Side-chain swaps in a nanobody against a Streptomyces DUF952 domain-containing protein

Target sequence: MLFHVVPLDDWLHAPDRPYAPRALAEEGFIPCTADEELALAVADAHFRDAVGPVMALMIDERRLDARVCWEPAPRIHGRVNRSAVAGMLEVRRDADGRAVEFALWS

Starting nanobody: QVQLQESGGGLVQAGGSLRLSCAASGRTFGIFAMAWFRQTPGKEREFVAAIVWIGGTTLYADSVKGRLTISRGNAKNTVSLQMNVLKPDDTAVYYCAAFNPTGDVQYAYWGQGTQVTVSS

The site on this DUF952 protein includes a helix carrying Leu8, Asp9, Trp11 and Leu12, the following loop from Pro15 to Arg17, Pro53, the strand around Met88, and the tail around Trp105. The nanobody meets it with all three CDR loops and part of its framework. Numbering is sequential along each chain and follows no antibody scheme.

All structures and binding effects here are computed, and none has been checked by experiment. Each round starts from the best design so far, which I call the reference, and is compared with it.

Round 1 combines F32P in CDR1 with V52I in CDR2, and predicted affinity falls. In the reference, binder Phe32 lies against target Met55, Met88 and Trp105, while Val52 touches target Pro53. The variant cannot be placed reliably. Losing an aromatic ring from a hydrophobic patch is a plausible cause, but the two swaps cannot be separated. Both are dropped.

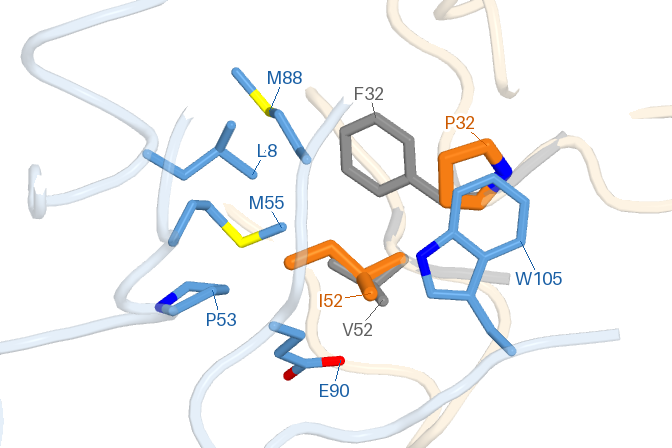
F32P and V52I laid onto the earlier pose near target Pro53, Met55, Met88 and Trp105, with old side chains gray, new ones orange and target residues blue. Throughout, dashed lines are the polar contacts of just the one model drawn; only those that persist from model to model count as bonds in the text.

Round 2 tries G30V in CDR1, which is predicted to be harmful and is discarded. Binder Gly30 has no consistent contact and the variant's pose is uncertain, so contacts don't explain this. The loop may need a backbone shape that is easier for glycine.

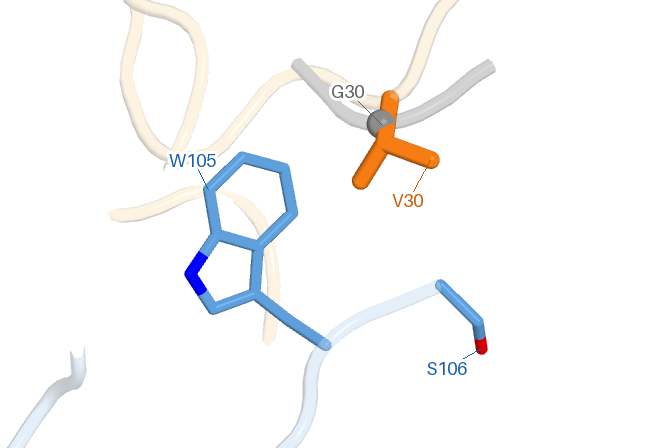
G30V laid onto the earlier pose, beside target Trp105 and Ser106.

Round 3 pairs G30N with Y107D in CDR3, and the variant is predicted to bind more weakly. Binder Tyr107 rests against target Trp11, Val85 and Met88, a nonpolar surface that should suit a short, charged aspartate poorly. However, Gly30 changes too, and there is no dependable structure to inspect. The reference stands.

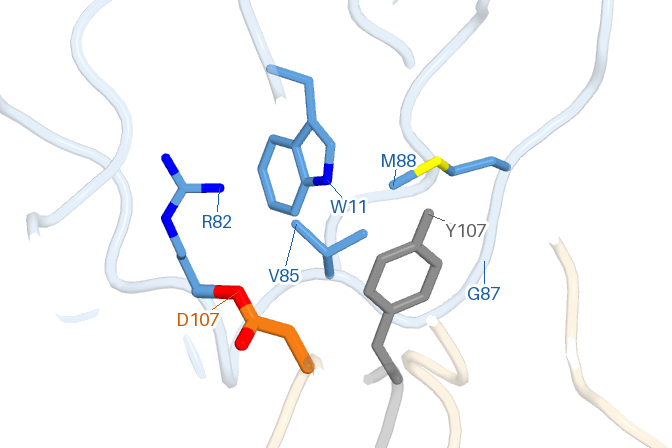
Y107D with target Trp11, Arg82, Val85 and Met88.

Round 4 makes L59I in CDR2, a swap predicted to be harmless but no improvement. Isoleucine touches target Leu8, Asp9 and Pro53 just as leucine does, so this spot seems to accept either branching pattern at this size. The binder keeps Leu59.

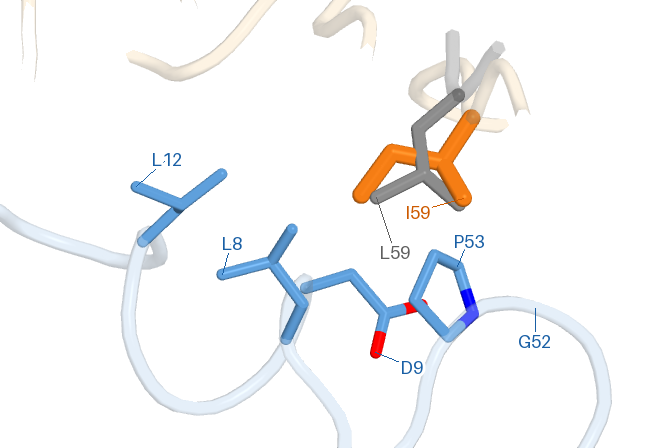
L59I with target Leu8, Asp9, Leu12 and Pro53.

In round 5 the swap is Y107S, and predicted affinity falls. Here position 107 changes alone. The new pose is unreliable, but serine is probably too small to cover target Trp11, Val85 and Met88, and a hydroxyl without the ring appears insufficient. The tyrosine stays.

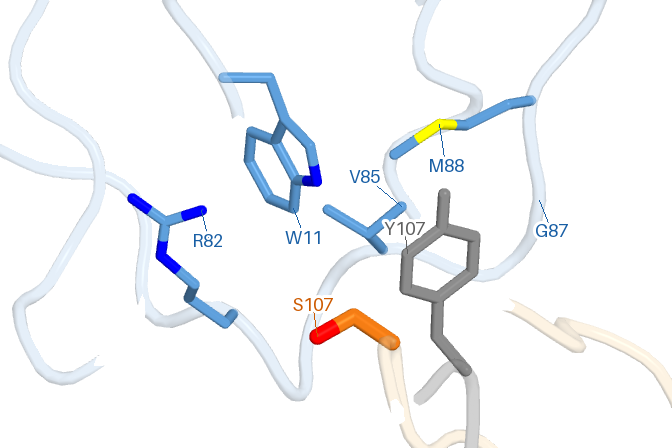
Y107S with target Trp11, Arg82, Val85 and Met88.

Round 6 puts F29D into CDR1, and this design is predicted to bind more tightly. Binder Phe29 leans on target Ser106, whereas Asp29 has no regular partner. Elsewhere, binder Thr57 gains a hydrogen bond to target Glu90, and Tyr107 loses touch with target Val85 and Met88. The benefit may come from this resettling of the interface, with aspartate comfortable facing solvent. F29D joins the reference.

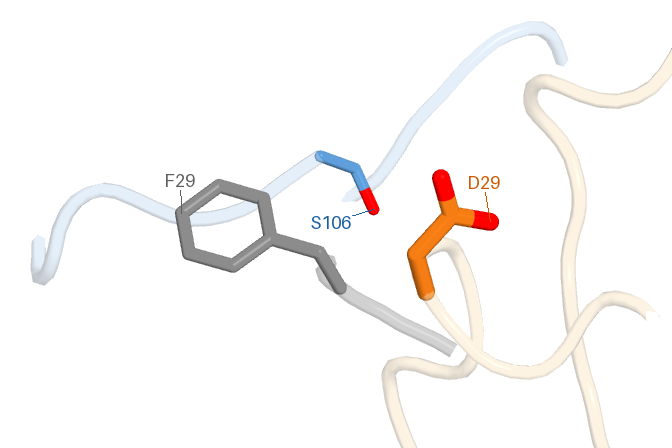
F29D beside target Ser106.

Round 7 tests F99V in CDR3, which is predicted to be harmful. Binder Phe99 sits against target Leu12, as do framework Phe37 and Phe47. Valine would probably leave a gap in that aromatic cluster, although the variant gives no trustworthy pose to confirm it. Phe99 is retained.

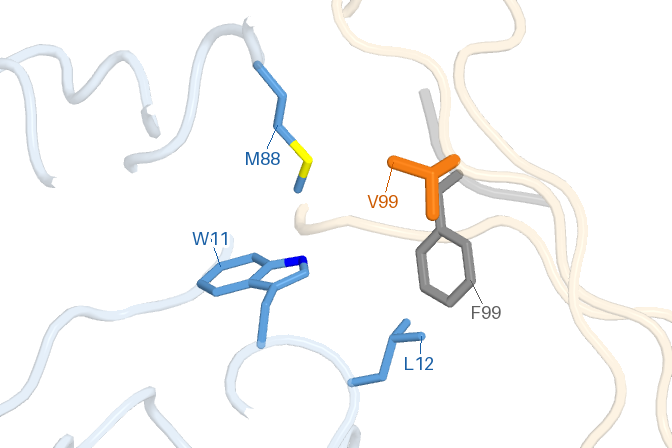
F99V with target Trp11, Leu12 and Met88.

Round 8 brings T57A and L59W into CDR2, and predicted affinity falls sharply. Binder Thr57 touches target Pro53 and hydrogen-bonds to Glu90, a bond that alanine's side chain cannot make. Tryptophan may also be too bulky for leucine's place among target Leu8, Asp9 and Pro53. With no reliable model of the complex, either or both could be responsible, and neither is kept.

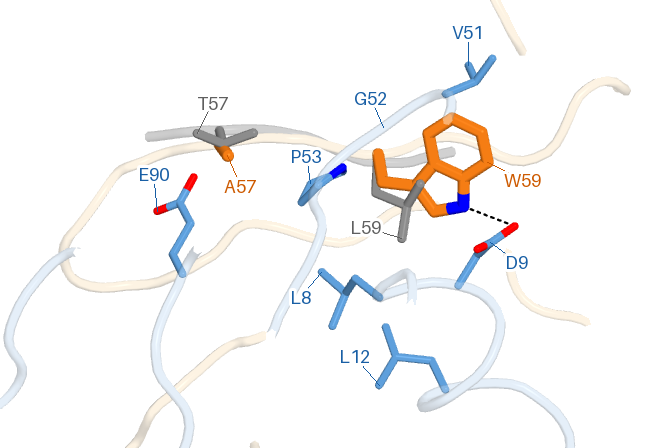
T57A and L59W with target Leu8, Asp9, Pro53 and Glu90.

Round 9 makes V52T and G55L, also in CDR2, and the pair is predicted to be helpful. Binder Val52 only grazes target Leu8, Pro53 and Glu90. The similarly sized threonine settles against Pro53 and Glu90 and hydrogen-bonds to the latter. Where Gly55 has no lasting contact, Leu55 reaches target Glu90, Arg92 and Ala103, and neighbouring binder Ile54 picks up Ala103 too. Both the polar bond and the added surface plausibly contribute, and both swaps carry forward.

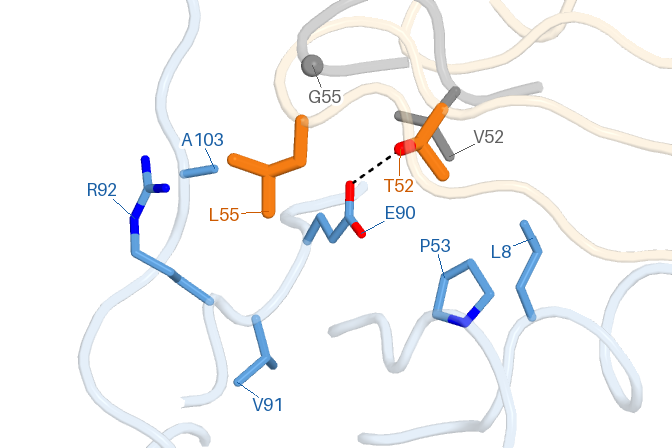
V52T and G55L with target Pro53, Glu90, Arg92 and Ala103.

With F32Y and T57S in round 10, predicted affinity rises. Binder Tyr32 preserves phenylalanine's contact with target Met88 and adds a hydrogen bond to target Trp11. Ser57 keeps threonine's contact with target Pro53 and its bond to Glu90. The new tyrosine hydroxyl is the more visible change, but neither swap is tested alone. The pair enters the reference.

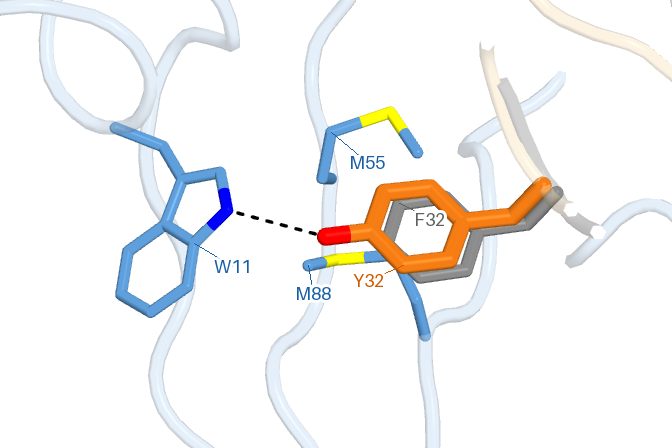
F32Y with target Trp11, Met55 and Met88.

Round 11 combines T52I with F99E, and the result is predicted to bind far more weakly. Isoleucine lacks the hydroxyl that binder Thr52 offers target Glu90, and glutamate puts a charge where Phe99 covers target Leu12. Either could be costly, though this is inferred from the old contacts because the variant's placement is uncertain. Both are rejected.

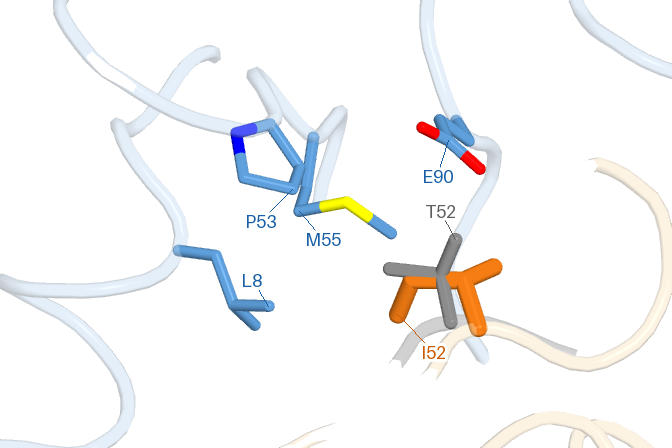
T52I with target Leu8, Pro53, Met55 and Glu90.

Round 12 tries A50W in CDR2 with Y107E, a combination predicted to be very harmful. Binder Ala50 just brushes target Leu8 and Leu12, and tryptophan makes fuller contact with both. Glu107, however, loses the tyrosine's contacts with target Trp11 and Arg82 and its hydrogen bond to the Pro15 backbone. The nanobody shifts, gaining CDR3 backbone bonds to target Met88 and Trp11 but separating binder Tyr32, Phe37 and Ile54 from target Met88, Pro15 and Ala103, respectively. Added bulk, the lost ring or both may drive the shift. The reference is unchanged.

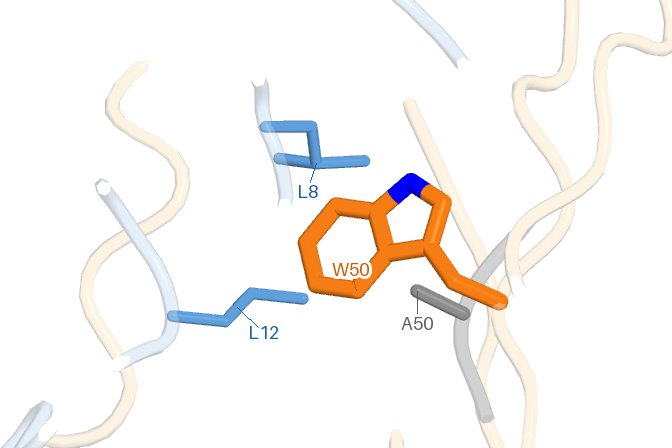
A50W with target Leu8 and Leu12.

Round 13 introduces T102V and V105D in CDR3, and predicted affinity rises. Neither original residue engages the target consistently. Now binder Val102 meets target Met58, a reasonable hydrophobic match, and Asp105 comes just within reach of target Arg63. Charge attraction might help, but that contact is too marginal to call a salt bridge. The swaps are kept together.

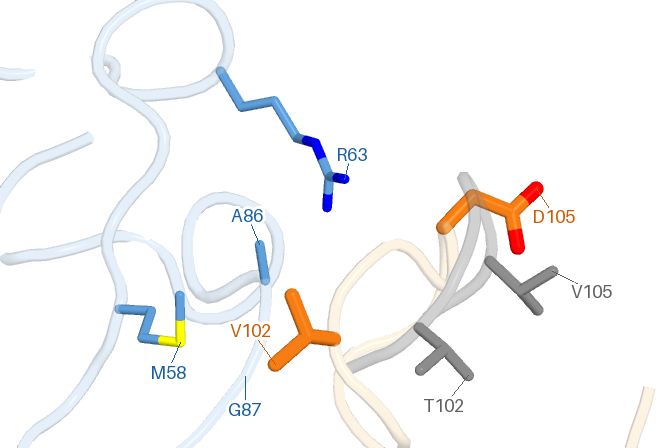
T102V and V105D near target Met58 and Arg63, with the old binder laid onto the new pose.

Round 14 makes L59Y, and the variant is predicted to bind more weakly. Tyrosine keeps target Asp9 and Pro53, hydrogen-bonds to Asp9 and reaches Val51 and Gly52, but gives up Leu8. Since isoleucine is tolerated here, a compact aliphatic fit against target Leu8 seems worth more than the extra contacts. Leu59 remains.

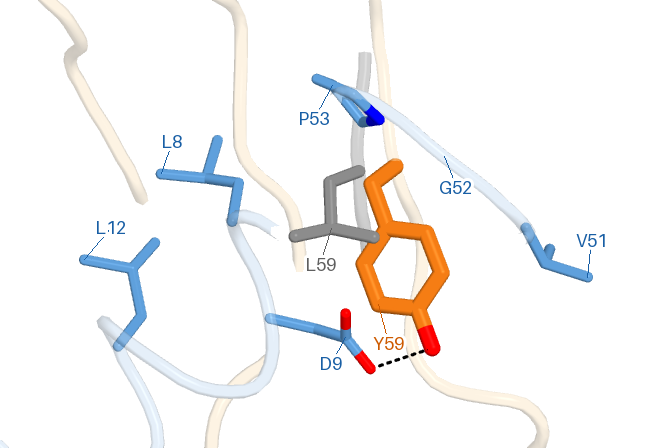
L59Y with target Leu8, Asp9, Val51, Gly52 and Pro53.

In round 15, I54W in CDR2 is predicted to be harmful. Binder Ile54 nestles against target Ala103, Leu104 and Trp105, while tryptophan retains only Leu104. Binder Tyr107 also loses target Trp11. The large ring apparently fits this tail less well, and the swap is dropped.

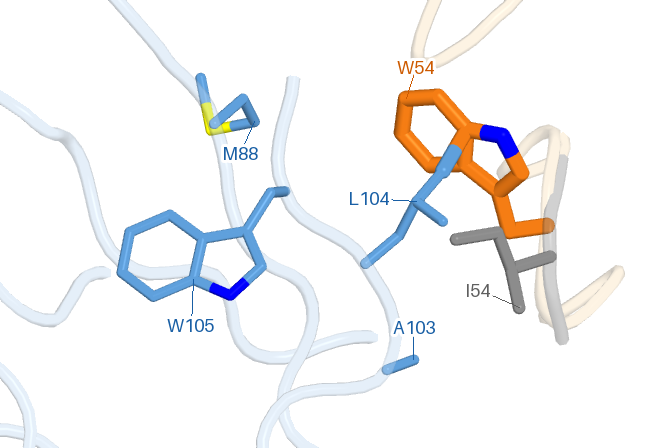
I54W with target Met88, Ala103, Leu104 and Trp105.

Round 16 places I31P in CDR1, and the design is predicted to bind more tightly. Either residue only skims target Trp105, so local contact doesn't explain the gain. The differences appear in CDR3: binder Asn100 hydrogen-bonds to the target Val85 backbone and touches Gly87, binder Val102 meets target Trp105, and Tyr107 loses its bond to target Pro15. Proline may restrict CDR1 in a way that helps the adjacent loop settle. The swap is kept.

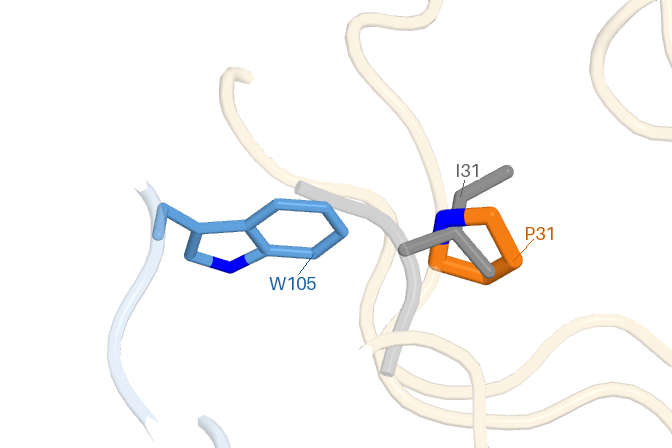
I31P beside target Trp105.

The best design overall carries F29D, I31P, F32Y, V52T, G55L, T57S, T102V and V105D. It is predicted to bind far more tightly than the starting nanobody, and its interface is modelled with confidence.

Final nanobody: QVQLQESGGGLVQAGGSLRLSCAASGRTDGPYAMAWFRQTPGKEREFVAAITWILGSTLYADSVKGRLTISRGNAKNTVSLQMNVLKPDDTAVYYCAAFNPVGDDQYAYWGQGTQVTVSS

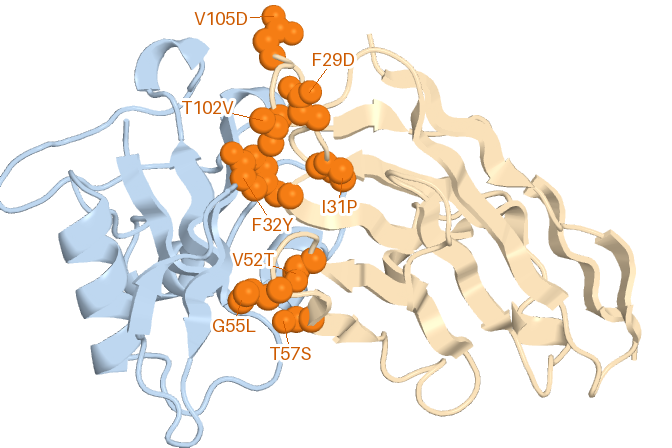
The whole final complex, with the target pale blue, the binder pale orange and side chains that differ from the start as orange spheres.

For this target, the predictions favor aromatic cover over the helix and the loop after it. Binder Phe37, Phe47 and Phe99 surround target Leu12, Tyr107 lies against target Trp11, and Trp110 against target Pro15. Alongside, binder Glu44 and Arg45 form salt bridges with target Arg17 and Asp16, although no swap probes the framework. Position 32 appears to suit an aromatic ring near target Met88 and Trp105, even though its hydrogen bond to Trp11 is absent from the final model.

In CDR2, the favored designs have small hydroxyl side chains at 52 and 57 for target Glu90, and medium aliphatic ones at 54, 55 and 59. Around the edge, they carry aspartate at 29, proline at 31, and valine at 102 together with aspartate at 105.

The predictions argue against shrinking binder Phe99 or Tyr107, replacing Gly30 with valine, and putting large aromatics at 54 or 59. Acidic residues at 99 or 107, proline at 32, tryptophan at 50 and loss of the hydroxyls facing target Glu90 also look unfavorable, though that evidence comes only from paired swaps.